# Minibinder design against a Janthinobacterium conjugal transfer protein

Target, a conjugal transfer protein from Janthinobacterium: MTAASVSHADEDTERENLTRISYELSQLQRMISDAAKEAETSGGARFRYDLLTRDLRLVRAGVDDHLQRPRQPQRVQPLAGDYRN

Starting binder: DDDRDDRAELLRLIARLALDIAEAVLELMSDADDDDTDPDTVVRRDRATEIMSRLATIYARAAELLERRR

The two are predicted to dock like this:
Amino acid sequence: MTAASVSHADEDTERENLTRISYELSQLQRMISDAAKEAETSGGARFRYDLLTRDLRLVRAGVDDHLQRPRQPQRVQPLAGDYRN
Amino acid sequence: DDDRDDRAELLRLIARLALDIAEAVLELMSDADDDDTDPDTVVRRDRATEIMSRLATIYARAAELLERRR
Repeated sequence: MTAASVSHADEDTERENLTRISYELSQLQRMISDAAKEAETSGGARFRYDLLTRDLRLVRAGVDDHLQRPRQPQRVQPLAGDYRN
Repeated sequence: DDDRDDRAELLRLIARLALDIAEAVLELMSDADDDDTDPDTVVRRDRATEIMSRLATIYARAAELLERRR
């Protein structure tokens, strides 16, 4: 009985942290999109915004799926990881 | 068990993503001339600072969740 109560509190904490991570990732996505637009008008990007946007999208999808669906196996595709040109 | 492994993998990917982005941002900042009164330079620096702050938050929360698994 007490173990079940502790399990619920841990689950709430996990969900809160993942929700915050999802929010922060969405803010990063917006800021990076703005930076990508500025780089286009400045005569070409020296930074691979396309790879960064792809990685953000993949991780955001993984987080959101975890938050919104019943338990199921979820695997994120490999990230590019290197965004320098 | 599979859920725990998938969640741990996701949390590690989140932390790695945050570190990889931070490294890229820091390298871009080191290439920039930081002795400049150019308004565009100030805007880029402010945006980089905010990105670094958000990355720190993401990393800290992912690391906290990974720590709880121990």

Every structure and outcome here is a computed prediction, with nothing measured in a lab.

## 1. Arg47→Trp/Glu50→Asp/Leu55→Ala

It seems that Arg47→Trp/Glu50→Asp/Leu55→Ala, placed in the starting binder, is inconsequential for predicted binding. Trp47 trades a salt bridge with target Glu38 for wider packing on target Met31, Ile32 and Ala35. Asp50 still meets target Met31, while Ala55 no longer reaches target Leu28. Gains and losses may cancel, and the starting binder remains the current lead.

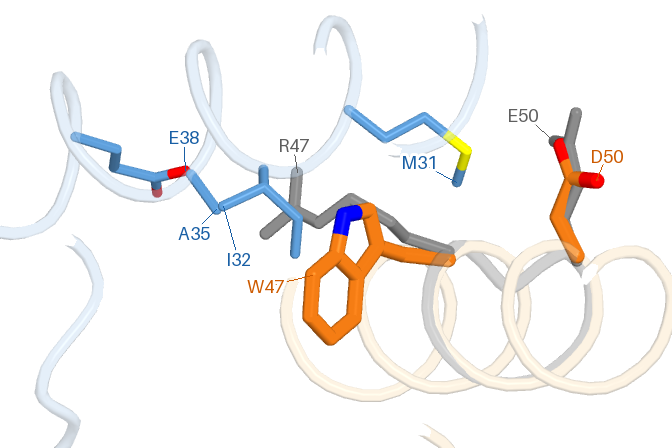
Arg47→Trp/Glu50→Asp, with old side chains in gray, new ones in orange, and target Met31, Ile32, Ala35 and Glu38 in blue. Only one of the repeated predictions is pictured each time, with dashes for its possible hydrogen bonds; a bond that most other predictions lack is treated as absent in the text.

## 2. Asp36→Pro

Here Asp36→Pro keeps predicted binding steady. Neither residue makes a lasting target contact from this binder loop, which probably explains why a rigid proline matters so little. The swap is not kept.

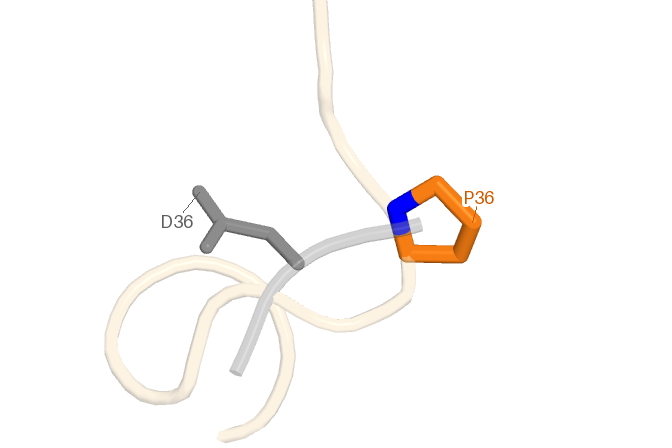
Asp36→Pro, with no target residue near enough to draw.

## 3. Leu17→Val/Arg54→His/Thr57→Leu

This step concerns Leu17→Val/Arg54→His/Thr57→Leu: modelled binding worsens sharply. In the current lead, Leu17 on helix 1 rests against target Leu56, Val59 and Leu79. On helix 2, Arg54 forms a salt bridge with target Glu24, which binder Thr57 also touches. Shorter packing and a lost charge pair could both hurt, but the variant cannot be placed reliably on the target, and it is dropped.

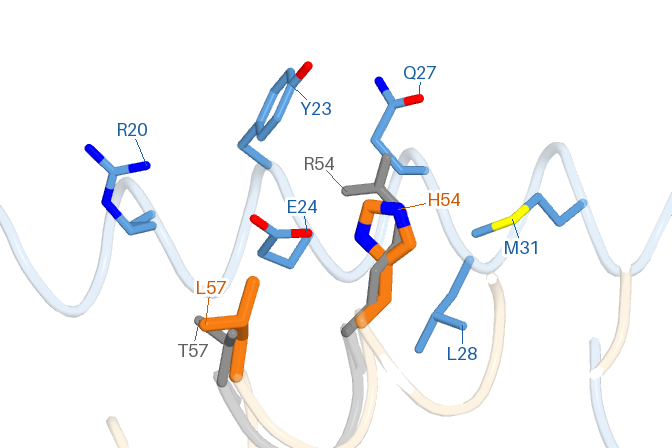
Arg54→His/Thr57→Leu beside target Arg20, Glu24, Gln27 and Leu28.

## 4. Leu17→Gln/Ile58→Val/Arg68→Val

It seems that Leu17→Gln/Ile58→Val/Arg68→Val is strongly unfavorable to predicted binding. No dependable arrangement of the complex emerges. Gln17 would bring a polar amide to the hydrophobic patch at target Leu56 and Val59, a plausible cost. Val58 trims a side chain lying on target Glu24, Leu25 and Leu28, whereas binder Arg68 only grazes the target. The effects cannot be separated, and the current lead stands.

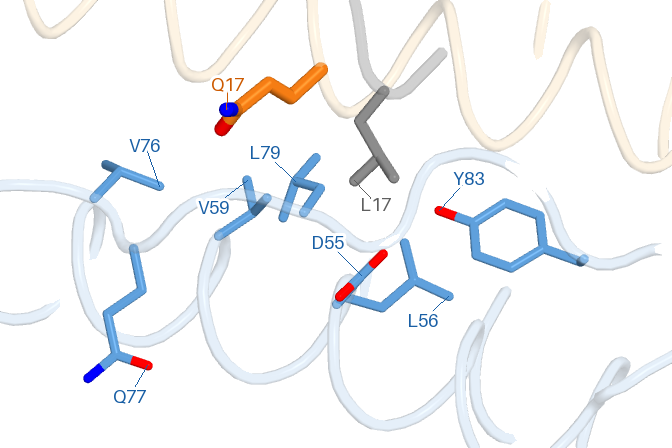
Leu17→Gln among target Asp55, Leu56, Val59 and Leu79.

## 5. Leu65→Met

Here Leu65→Met leaves computed binding about level. Near the end of binder helix 2, both side chains contact target Glu14, Asn17 and Leu18. A flexible hydrophobic residue of similar size apparently does the same job, and leucine stays.

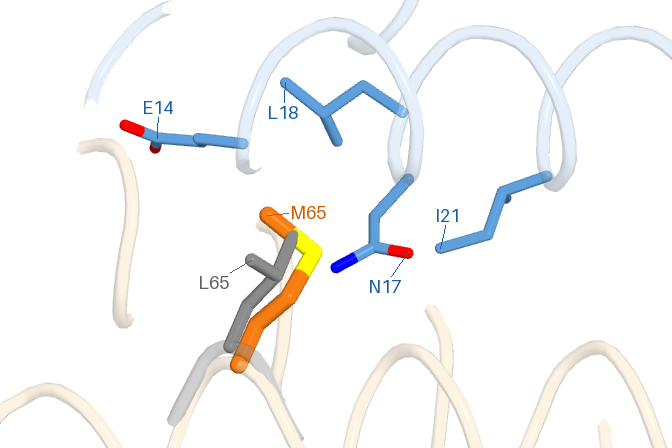
Leu65→Met with target Glu14, Asn17, Leu18 and Ile21.

## 6. Asp3→Tyr/Leu10→Arg/Glu64→Asp

With Asp3→Tyr/Leu10→Arg/Glu64→Asp, predicted binding worsens greatly, and the binder's placement becomes uncertain. Binder Leu10 normally fits against target Gly62, Val63 and His66, where a long, charged arginine is probably hard to accommodate. Tyr3 also gives up a salt bridge to target Arg71, while binder Glu64 has only a marginal contact to lose. All three swaps are discarded.

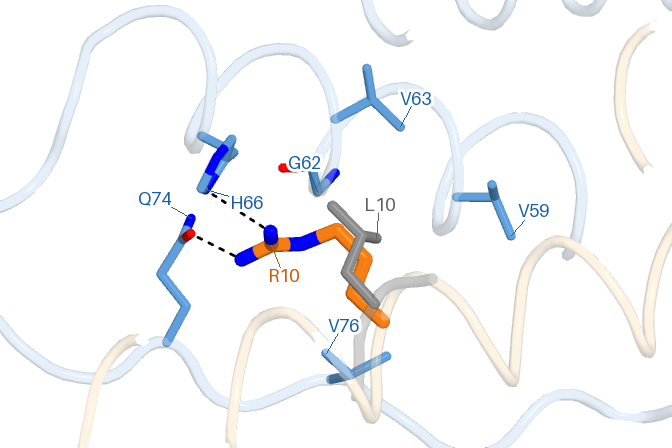
Leu10→Arg facing target Val59, Gly62, Val63 and His66.

## 7. Leu13→Phe

It seems that Leu13→Phe, placed in the current lead, is highly unfavorable to modelled binding. The ring keeps leucine's contact with target Val76, but binder Leu17, one helical turn away, loses target Leu79. A bulky aromatic may disturb how this target loop lies along helix 1. The swap is rejected.

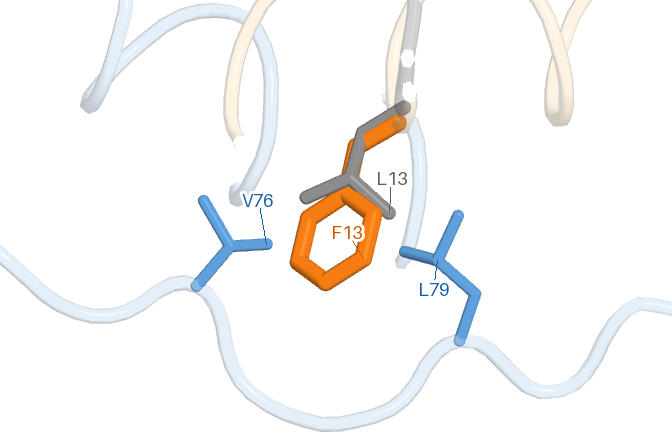
Leu13→Phe next to target Val76 and Leu79.

## 8. Asp3→Glu/Arg47→Lys/Arg61→Leu

Here Asp3→Glu/Arg47→Lys/Arg61→Leu keeps expected binding steady. Glu3 loses the salt bridge to target Arg71, while Lys47 preserves the one to target Glu38. Leu61 still covers target Asn17, Arg20 and Ile21, shedding both a hydrogen bond to the asparagine and a like charge beside the arginine. Binder Glu64 now hydrogen-bonds to target Asn17, perhaps compensating. None of the swaps is carried forward.

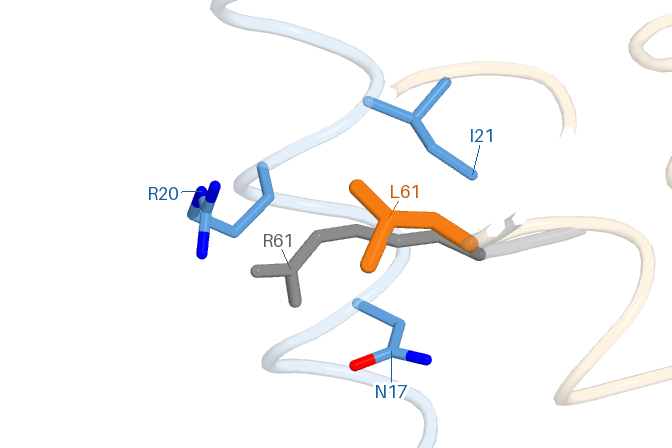
Arg61→Leu against target Asn17, Arg20 and Ile21.

## 9. Asp3→Val/Leu13→Tyr/Leu28→Ile

This step tests Asp3→Val/Leu13→Tyr/Leu28→Ile: predicted binding worsens. Contacts shift all along binder helix 1. Position 3 moves from target Arg71 to His66, position 28 moves from target Phe47 to Ala35, and Tyr13 leaves target Val76. Binder Leu17 again loses target Leu79, which casts suspicion on the aromatic at 13 without isolating it. The current lead is unchanged.

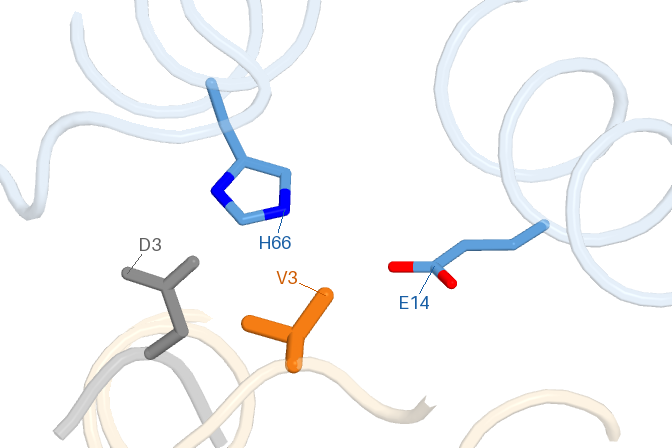
Asp3→Val near target Glu14 and His66, with the old binder overlaid on the new pose.

## 10. Leu11→Asn

It seems that Leu11→Asn is inconsequential for computed binding. Both residues merely brush target Leu18, so this helix 1 position is probably peripheral enough to accept a polar group. The swap is not adopted.

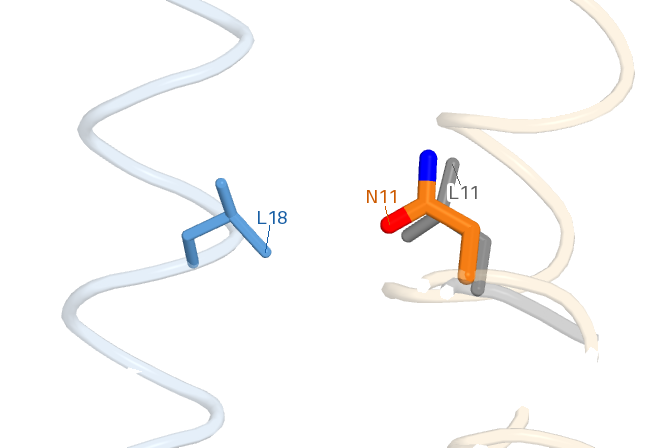
Leu11→Asn near target Leu18.

## 11. Ala24→Ser

Here Ala24→Ser leaves predicted binding much as it is. Alanine on binder helix 1 touches target Phe47 and Tyr83, and serine keeps only the first. Such a small side chain may have little packing to lose against these rings. The current lead stands.

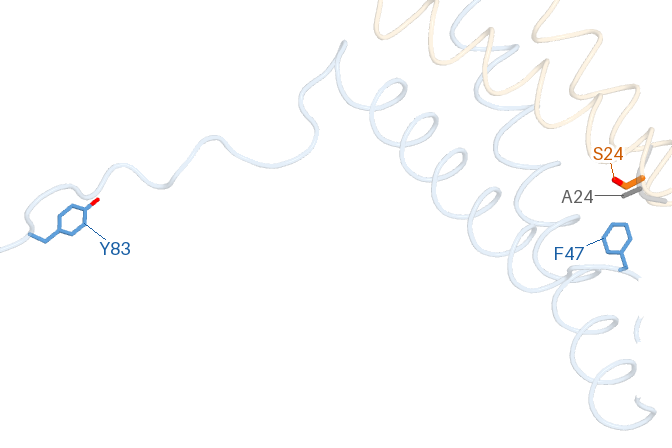
Ala24→Ser beside target Phe47 and Tyr83.

## 12. Asp6→Gly/Asp20→Ala/Arg61→Leu

For Asp6→Gly/Asp20→Ala/Arg61→Leu, modelled binding worsens. Gly6 all but loses target Pro73, and binder position 20 shifts from target Gly81 to Tyr83. Leu61 packs as in step 8, where it is tolerated, so the helix 1 swaps are the likelier cause. Glycine could also loosen the helix. The set is dropped.

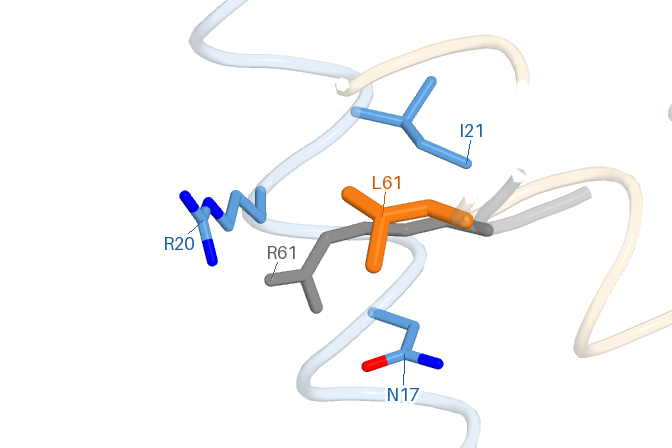
Arg61→Leu with target Asn17, Arg20 and Ile21.

## 13. Ile58→Leu

It seems that Ile58→Leu is very unfavorable to predicted binding. Leucine keeps target Leu25 and gains Ile21, but leaves target Glu24 and Leu28. The disturbance spreads along helix 2: binder Ile51 and Arg54 both lose target Leu28, and the arginine also stops packing against target Glu24. Since size is unchanged, the side chain's branching probably affects how the helix seats. The swap is discarded.

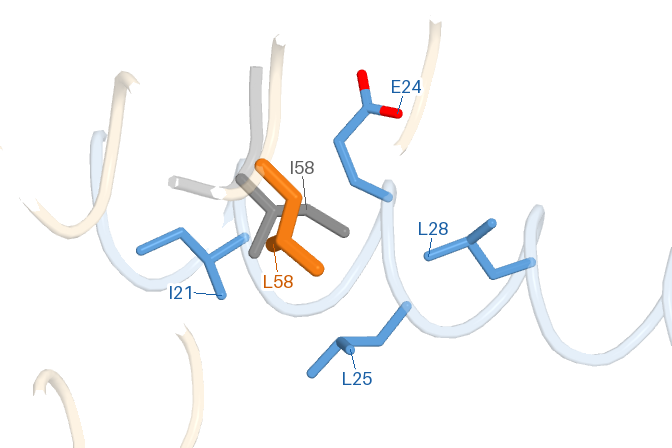
Ile58→Leu among target Ile21, Glu24, Leu25 and Leu28.

## 14. Asp3→Val/Ile58→Tyr/Arg61→Tyr

Here Asp3→Val/Ile58→Tyr/Arg61→Tyr lowers computed binding steeply, leaving no trustworthy model of the contacts. Two large rings on successive turns of binder helix 2 may crowd the surface around target Ile21 and Leu25. Val3 also cannot form a salt bridge with target Arg71. No single swap can be blamed, and none is kept.

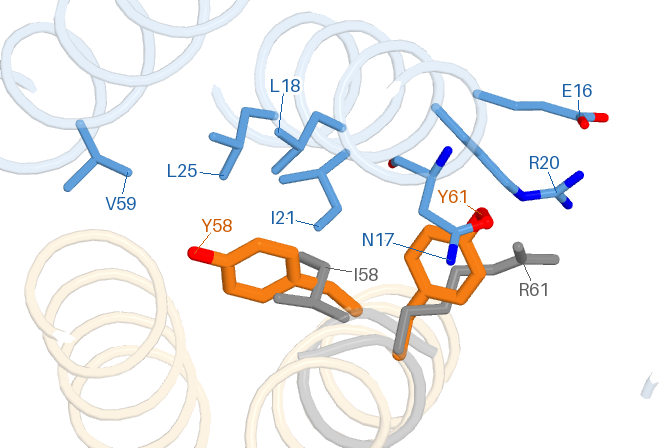
Ile58→Tyr/Arg61→Tyr facing target Asn17, Arg20, Ile21 and Leu25.

## 15. Ala24→Ile

This step concerns Ala24→Ile: predicted binding improves. Isoleucine retains target Phe47 and Tyr83 and also reaches target Leu52, apparently filling hydrophobic space that alanine and serine leave open. Binder Ile14 gains target Val59, binder Leu17 exchanges target Leu79 for Asp55, and binder Asp20 moves from target Gly81 to Tyr83. This variant becomes the current lead.

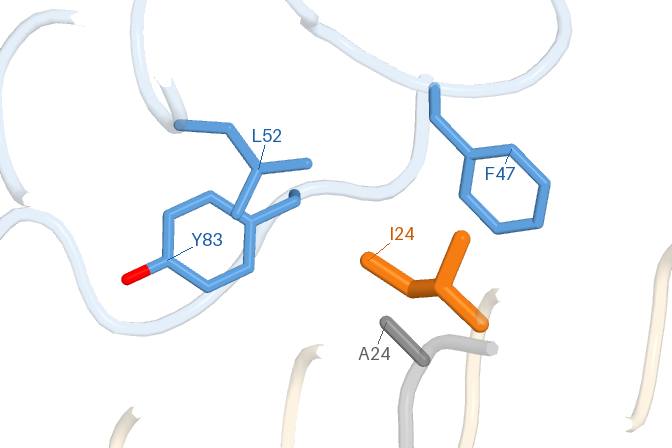
Ala24→Ile beside target Phe47, Leu52 and Tyr83.

## 16. Glu23→Asp

It seems that Glu23→Asp, placed in the current lead, makes little difference to modelled binding. Glutamate on binder helix 1 only skims target Arg84, and the shorter aspartate has no consistent contact. Little appears to be at stake, and glutamate stays.

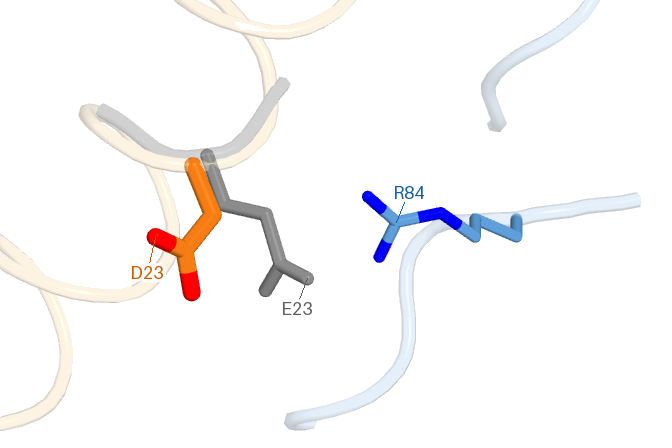
Glu23→Asp near target Arg84.

## 17. Asp3→Ile/Leu13→Gln/Ile58→Val

Here Asp3→Ile/Leu13→Gln/Ile58→Val raises predicted binding. Asp3 in the current lead touches only target Pro73, whereas Ile3 spans target Arg71, Gln72 and Pro73. Gln13 keeps target Val76 and Leu79 and adds a hydrogen bond to the backbone of target Gln77. Val58 loses target Leu28 but, unlike leucine, holds both target Glu24 and Leu25.

A closer fit to the target loop may explain the gain, though no swap is isolated. Valine's acceptance here also points toward Gln17 as the trouble in step 4. All three swaps join Ile24 in the current lead.

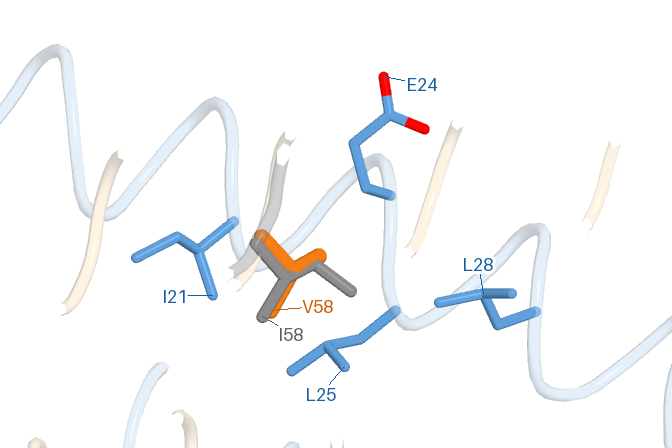
Ile58→Val among target Ile21, Glu24, Leu25 and Leu28.

## 18. Gln13→Arg/Thr57→Val/Leu65→Asp

With Gln13→Arg/Thr57→Val/Leu65→Asp, expected binding worsens severely, and no reliable complex is predicted. Arg13 may forfeit glutamine's hydrogen bond, and Val57 removes a hydroxyl beside target Arg20 and Glu24. Asp65 would replace hydrophobic packing with a negative charge near target Glu14. Any of these could contribute, and the current lead stands.

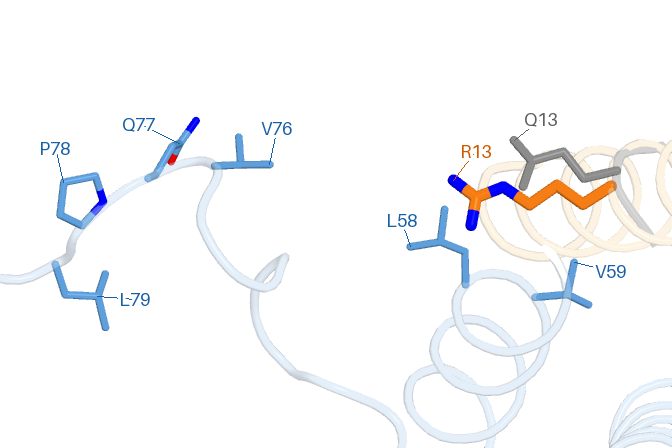
Gln13→Arg alongside target Val76, Gln77, Pro78 and Leu79.

## What the target wants from a binder

The best design by predicted binding carries Asp3→Ile/Leu13→Gln/Ala24→Ile/Ile58→Val: DDIRDDRAELLRQIARLALDIAEIVLELMSDADDDDTDPDTVVRRDRATEIMSRLATVYARAAELLERRR

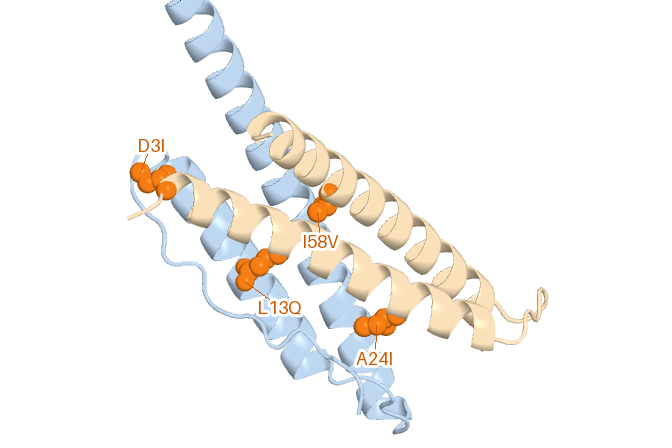
The whole final complex, with the target in pale blue, the binder in pale orange and side chains that differ from the start as orange spheres.

The predictions favor a hydrophobic stripe on binder helix 1, made of Leu10, Ile14, Leu17, Ile21, Ile24 and Leu28, running from target Val63 to Phe47. Isoleucine at 24 is the only gain traced to one swap. In the final model it holds target Phe47 and Tyr83, though no longer Leu52. Along the target loop from Arg71 to Leu79, the favored combination has hydrophobic Ile3 and a slim, hydrogen-bonding Gln13 on the binder.

On binder helix 2, they favor β-branched isoleucine or valine at 58 and leucine or methionine at 65, with Ile51 against target Leu28 and Met31. Salt bridges border this packing, joining binder Arg7, Arg47 and Arg54 to target Glu14, Glu38 and Glu24, respectively. Binder positions 11, 23 and 36 tolerate the swaps tried.

The predictions argue most directly against phenylalanine at binder position 13 and leucine at 58. With less certainty, because the evidence comes from combined swaps, they also discourage tyrosine at 13 or 58, a shorter or polar residue at 17, arginine at 10 and aspartate at 65.